The target is a HEAT repeat domain-containing protein from Flavobacteriales.

Target sequence: MNIENLKEKYLNLTKTCAETDYTDKKSVRKNNSSVNEMYKIIELISKNDNSFEILKFAELLTVNENRTNLWVATHMLERLNVDKKTEQKALKIIKRVANENGTEAIGYKNWLTDYKLKIRT

Starting minibinder sequence: SLRAERDELREKLALAAEQHDLNKRQPIKNGAAAIQLKQIEEQLAEVTKRLVEVEELPDDGGDD

A model of the two together, with the target as the first chain:
Amino acid sequence: MNIENLKEKYLNLTKTCAETDYTDKKSVRKNNSSVNEMYKIIELISKNDNSFEILKFAELLTVNENRTNLWVATHMLERLNVDKKTEQKALKIIKRVANENGTEAIGYKNWLTDYKLKIRT
Amino acid sequence: SLRAERDELREKLALAAEQHDLNKRQPIKNGAAAIQLKQIEEQLAEVTKRLVEVEELPDDGGDD
Repeated sequence: MNIENLKEKYLNLTKTCAETDYTDKKSVRKNNSSVNEMYKIIELISKNDNSFEILKFAELLTVNENRTNLWVATHMLERLNVDKKTEQKALKIIKRVANENGTEAIGYKNWLTDYKLKIRT
Repeated sequence: SLRAERDELREKLALAAEQHDLNKRQPIKNGAAAIQLKQIEEQLAEVTKRLVEVEELPDDGGDD
């Protein structure tokens, strides 16, 4: 598996998601398809469970454009077997967003509660 | 016209509100939809206010 190709594909998908017009049904369908493709990438990485590939993917935690760091942090903590250092980096991003205002922040406050209570196996 | 603009904003509002409701378990999508929904609500409120000022009142109860 070429992890750098998957990272490039993932970046293109977060860009597409950032461009979504929620008043346009075609744009929403493209968004839904793009989110599904992001999960397919995460599933491939999860099935390989290769620590080097996971660390290479985690480099996207530094990409602030198109909410990429937030998508990556969420997907990695939900689906991948990450080391403690990577987990703390991802949680820092999510906690910062959860302390903001608005619907996204409320969603991540709830996500953090669920994360703390769930068994990650 | 103001009425045409209001009607367009109402259609956009309905679509954005539907997406905000459907994406409650996806915070990034839900947050993005909520931002757009709020923007449309503010635009609709302004157009509605201007319609009242020119006495072209809508027959909707949306101002209540």

All structures here are generated by a model, and all binding effects are predicted from them rather than measured.

Problem 1. The starting design is the first incumbent. Its Q19, in helix 1, rests against target Y22 and V28, while its loop residue Q26 grazes target Y39 and W71. True or false: Q19R+Q26D is predicted to favor binding.

Solution. False; it is predicted to disfavor binding. The variant cannot be placed reliably, so its contacts are unknown. Both mutations put a charge where a neutral amide was, and either could be responsible.

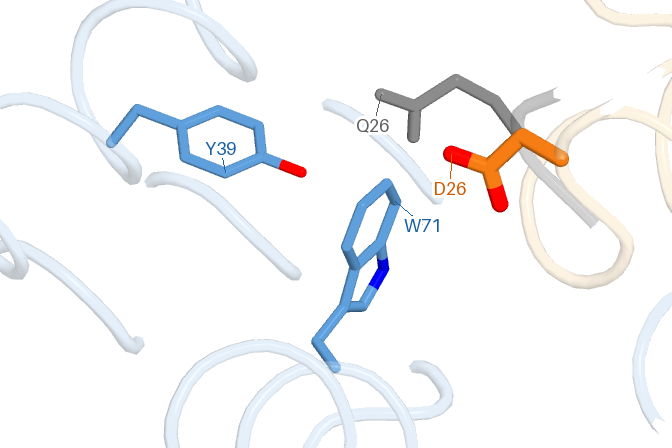
Q26D near target Y39 and W71, overlaid on the incumbent's pose, with the old side chain gray, the new one orange and target residues blue. Dashes in these pictures mark polar contacts in a single prediction; only those that persist from model to model count as bonds in the text.

Problem 2. In binder helix 2, I28 nestles against target L70, W71 and Y108, and A34 meets target T103. Tell me if I28F+A34Y compromises predicted binding.

Solution. Yes, predicted binding is severely compromised, and no dependable arrangement emerges. The aromatic rings may crowd closely fitted sites, though this round cannot separate their effects.

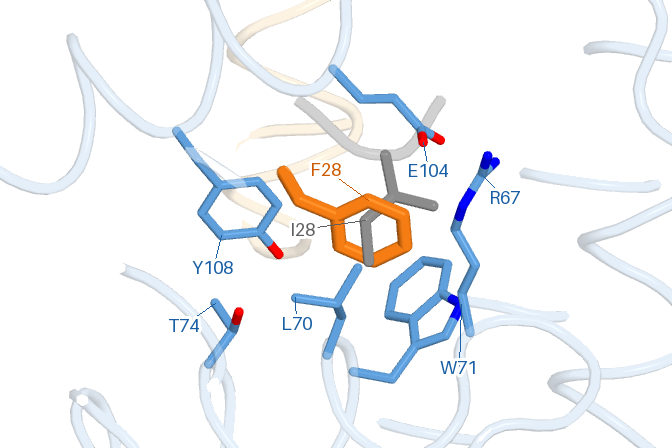
I28F among target L70, W71 and Y108.

Problem 3. Binder A33, in helix 2, touches target Y22. Does A33W make the binder stickier in the model?

Solution. No, it is predicted to be less sticky, and its placement is uncertain. A space that suits a methyl group probably cannot hold an indole.

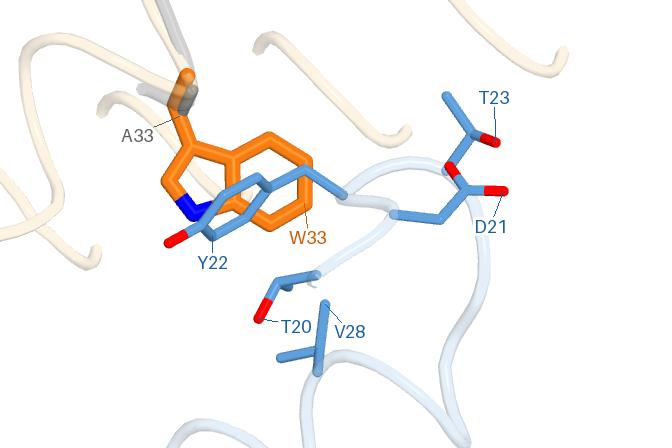
A33W near target Y22, T23 and V28, overlaid on the incumbent's pose.

Problem 4. Binder V52, far along helix 2, has no lasting contact with the target. How is predicted binding affected by V52A?

Solution. It isn't, really. Alanine also stays clear of the target, which probably explains why trimming this side chain matters little. The incumbent keeps V52.

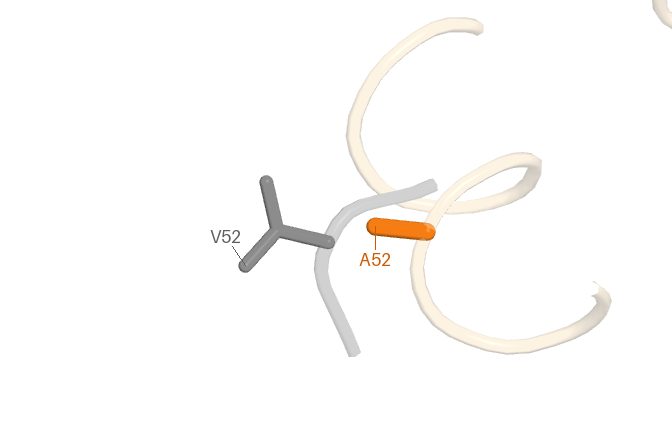
V52A, with no target residue close enough to draw.

Problem 5. Binder Q19 lies against target Y22 and V28, and binder N30, in helix 2, against target T103. Claim: Q19R+N30H is a better predicted binder than the incumbent. Agree or disagree?

Solution. Disagree; it is predicted to bind far worse, with no trustworthy pose. Q19R appears both here and in round 1, but never alone, so the bulkier ring of H30 may be equally to blame.

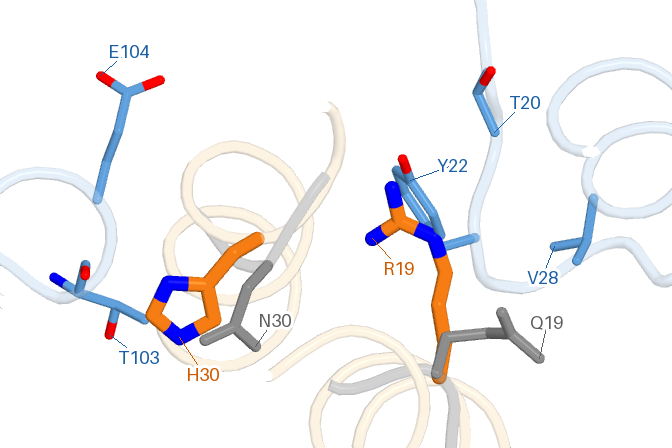
Q19R+N30H near target Y22, V28 and T103, overlaid on the incumbent's pose.

Problem 6. Binder I28 contacts target L70, W71 and Y108. True or false: relative to the incumbent, I28G would favor binding in the model.

Solution. False; it strongly disfavors modelled binding, and the binder's position becomes unclear. Glycine presumably leaves this hydrophobic patch uncovered and may also loosen helix 2.

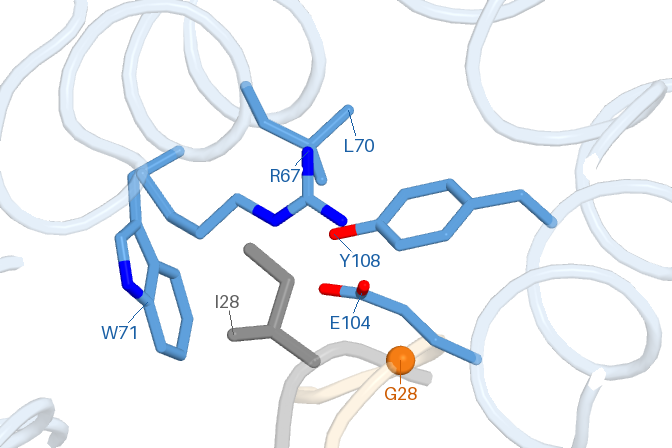
I28G beside target L70, W71 and Y108.

Problem 7. Binder E56 sits in the loop after helix 2, making no regular target contact. Tell me if E56G compromises predicted binding.

Solution. It doesn't; predicted binding strengthens, and E56G joins the incumbent. G56 does not engage the target either. The mutation removes a negative charge and frees the backbone, but the contacts do not explain the gain.

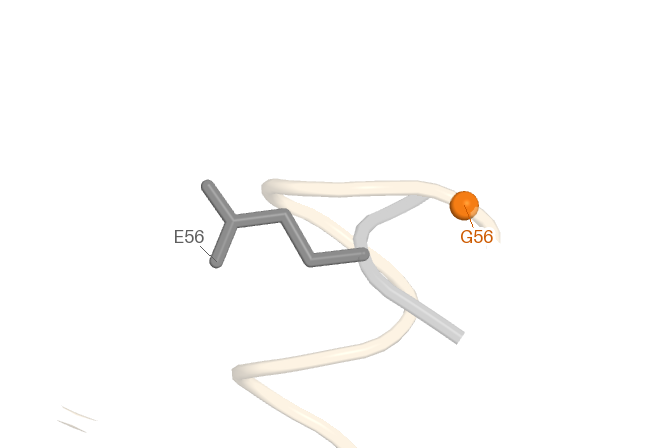
E56G, with no target residue within drawing range.

Problem 8. Binder I28 presents a branched hydrocarbon to target L70, W71 and Y108. Is I28Y expected to make the new incumbent stickier?

Solution. No, it is expected to be much less sticky, and no convincing pose is found. Taken with glycine, tyrosine suggests that the site needs filling with the right size and shape, which a long, flat, hydroxyl-tipped ring lacks.

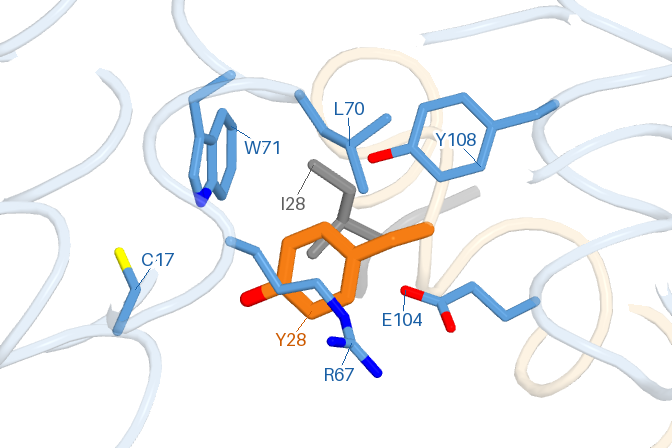
I28Y among target R67, L70, W71 and Y108.

Problem 9. In binder helix 2, I35 has no persistent target contact, while I40 leans on target T23. How is modelled binding affected by I35T+I40V?

Solution. Positively, the model predicts, and both mutations are carried forward. T35 remains off the interface, and the shorter V40 only brushes target T23. Both reduce hydrophobic bulk, but the contacts offer no explanation, and neither can be credited alone.

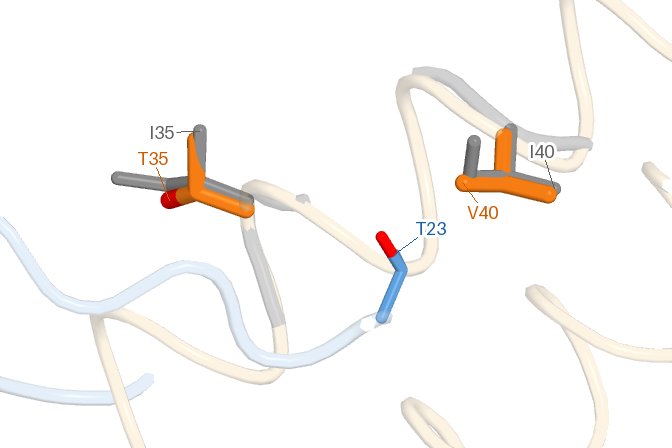
I35T+I40V, shown with target T23.

Problem 10. Binder A32, in helix 2, sits against target Y22. Claim: the A32Y variant is a better predicted binder than the incumbent. Agree or disagree?

Solution. Disagree; its predicted binding is far worse, and its contacts cannot be assigned. As at position 33, a small side chain probably lets the helix approach target Y22 closely.

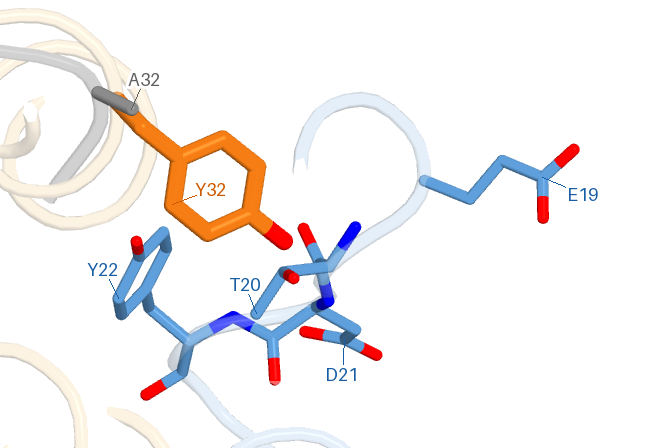
A32Y near target T20, D21 and Y22, overlaid on the incumbent's pose.

Problem 11. Binder P27, at the start of helix 2, contacts target E104, G107 and Y108. True or false: P27S is predicted to favor binding.

Solution. False; it is predicted to disfavor binding heavily. The binder adopts a different pose, in which S27 merely skims target G107. Proline's rigid, nonpolar ring likely both shapes the helix start and fits against the target helix, jobs that serine does poorly.

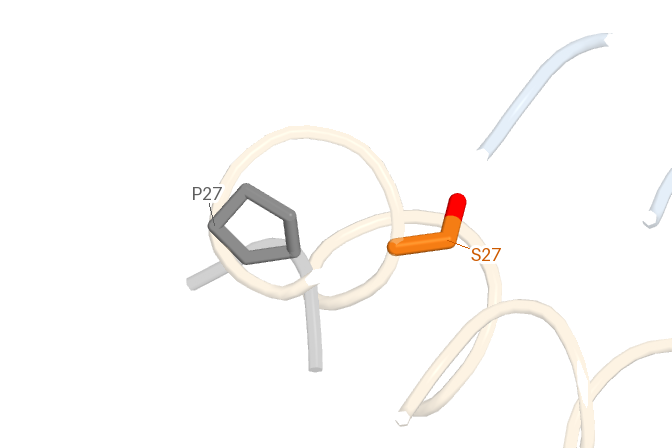
P27S, with the incumbent overlaid on the variant's pose and no target residue drawn.

Problem 12. In the incumbent, loop residue Q26 now rests on target W71, and V40 lightly touches target T23. Tell me if Q26K+V40I compromises computed binding.

Solution. Yes, computed binding is badly compromised. The pose shifts, leaving K26 just grazing target Y39 and I40 just grazing target T23. Binder P27, I28 and N30 lose their respective contacts with target E104, Y108 and T103. A new charge beside these residues could unsettle them, but V40I also undoes part of round 9, so the cause is not isolated.

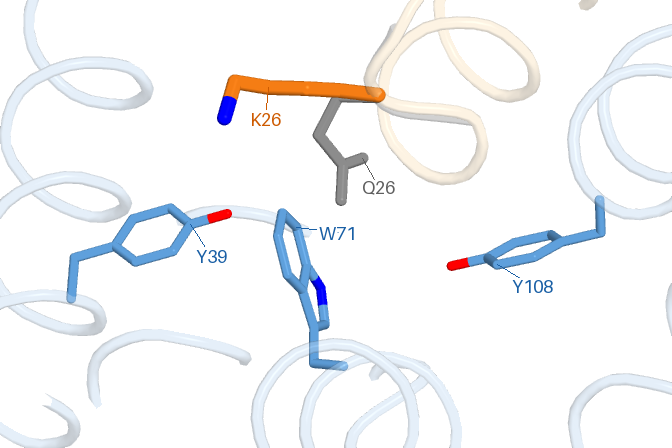
Q26K with target Y39, W71 and Y108.

Problem 13. The ring of binder P27 meets target E104, G107 and Y108. Does P27L make the binder stickier in the model?

Solution. No, it is modelled as far less sticky, without a settled pose. Since both polar serine and nonpolar leucine fall short, proline's compact shape and backbone constraint probably matter more than hydrophobicity alone.

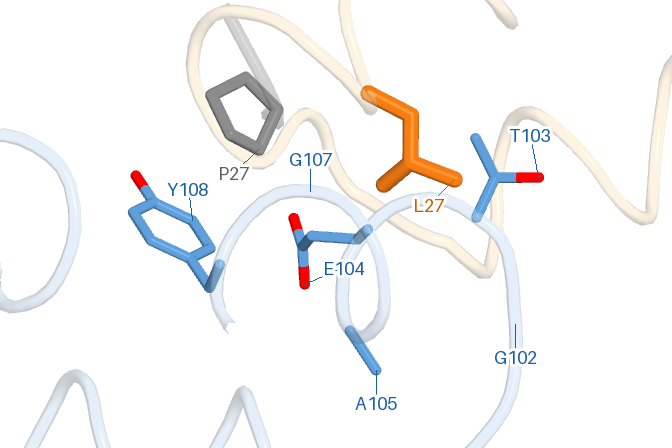
P27L near target E104, G107 and Y108, overlaid on the incumbent's pose.

Problem 14. With E56G+I35T+I40V in place, binder I28 still touches target L70, W71 and Y108. How is predicted binding affected by I28G in this background?

Solution. Very negatively, by prediction, and again the binder cannot be positioned with confidence. The gains elsewhere apparently cannot replace this hydrophobic anchor.

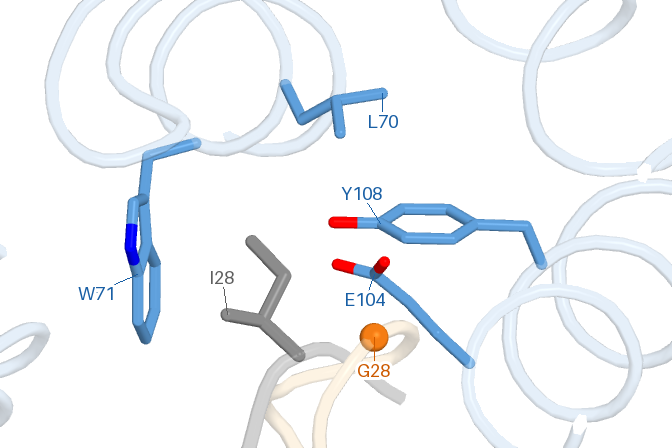
I28G with target L70, W71, E104 and Y108.

Problem 15. Binder Q19 reaches from helix 1 to target Y22 and V28. Claim: Q19Y is expected to bind better than the incumbent. Agree or disagree?

Solution. Disagree; it is expected to bind much worse, and no reliable interface forms in the model. Slim, flexible glutamine may fit a gap that a rigid ring cannot, even with an aromatic neighbor available.

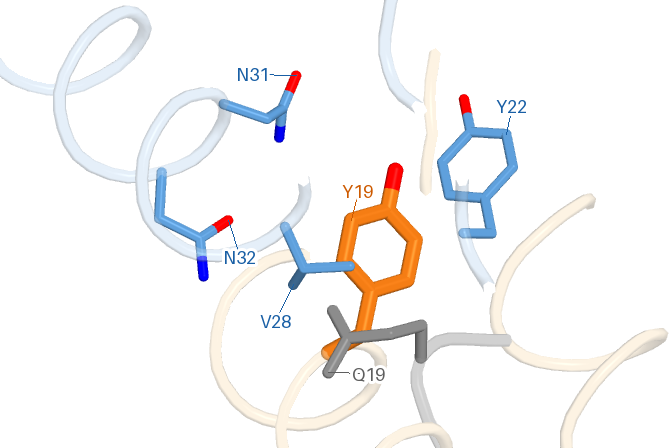
Q19Y beside target Y22, V28, N31 and N32.

Problem 16. Binder A16, in helix 1, makes glancing contact with target Y22 and T23. True or false: A16M would favor predicted binding.

Solution. False; it sharply disfavors predicted binding and leaves the pose in doubt. Light contact need not mean spare room: methionine probably pushes helix 1 away from the target loop.

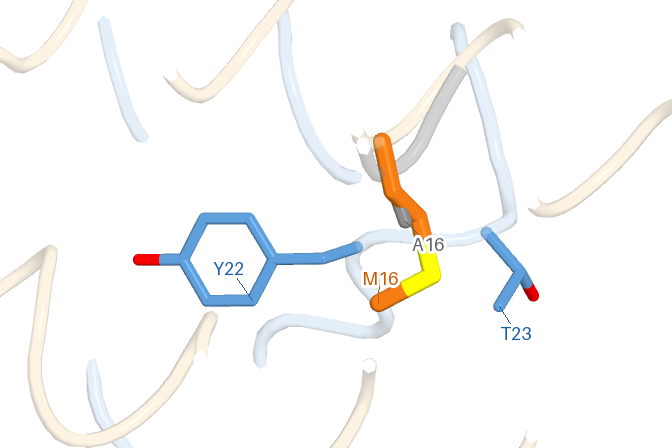
A16M next to target Y22 and T23.

Problem 17. Binder L13, in helix 1, has no sustained contact with the target. Tell me if L13V compromises predicted binding.

Solution. It doesn't; it strengthens predicted binding and is kept. V13 also stays off the target, but binder V40 now sits more firmly against target T23. The smaller side chain may subtly adjust how the binder's helices lie, an indirect effect that the contacts do not establish.

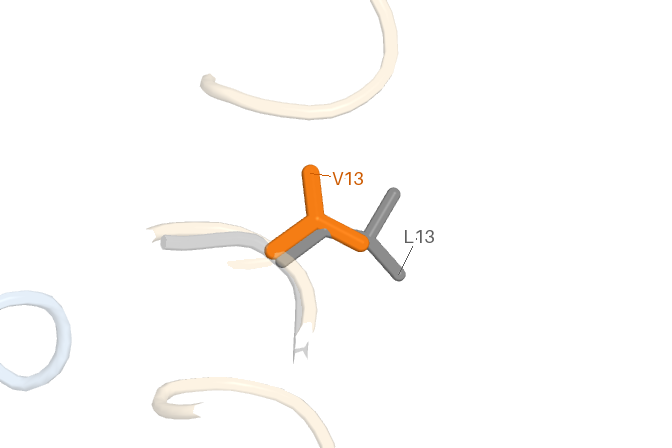
L13V, with no target residue near enough to show.

The best design in the series carries L13V+I35T+I40V+E56G. It is predicted to bind far better than the start, with a confidently modelled interface.

Final sequence: SLRAERDELREKVALAAEQHDLNKRQPIKNGAAATQLKQVEEQLAEVTKRLVEVEGLPDDGGDD

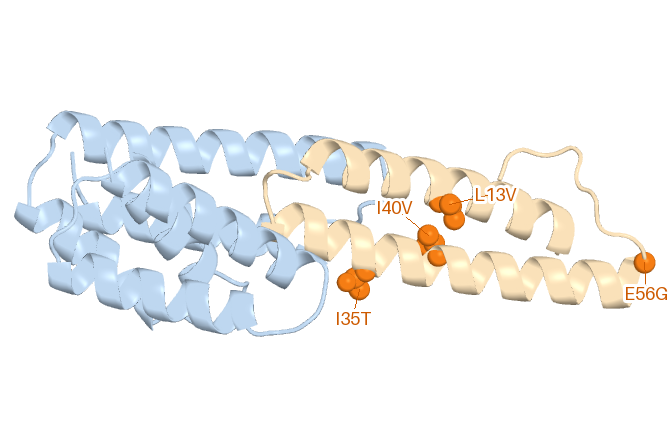
The whole final complex, with the target pale blue, the binder pale orange and side chains that differ from the start as orange spheres.

The predictions favor a binder that fits two target regions closely. At the helical patch, they favor rigid proline at binder position 27, against target E104, G107 and Y108, and branched, aliphatic isoleucine at 28, against target L70, W71 and Y108. Nearby, binder Q26 meets target W71, and binder N30 and A34 meet target T103, though these were changed only in pairs. Binder K29, never varied, hydrogen-bonds to target N31 and N32 and lies along target W71.

At the target loop around Y22 and T23, the predictions favor small alanines at binder positions 16, 32 and 33, and slender glutamine at 19. In the final model, binder A16 forms a backbone-to-backbone hydrogen bond with target Y22, binder Q36 hydrogen-bonds to the backbone of target T20 and Y22, and binder K12, L15 and V40 gather around target T23.

The changes to avoid, by these predictions, are added bulk facing target Y22, loss of binder P27, and glycine or an aromatic ring in place of binder I28. New charges at binder positions 19 and 26 are suspect, though less clearly so. The favored designs keep the central contacts intact and carry smaller side chains at certain positions on the rim or away from the interface.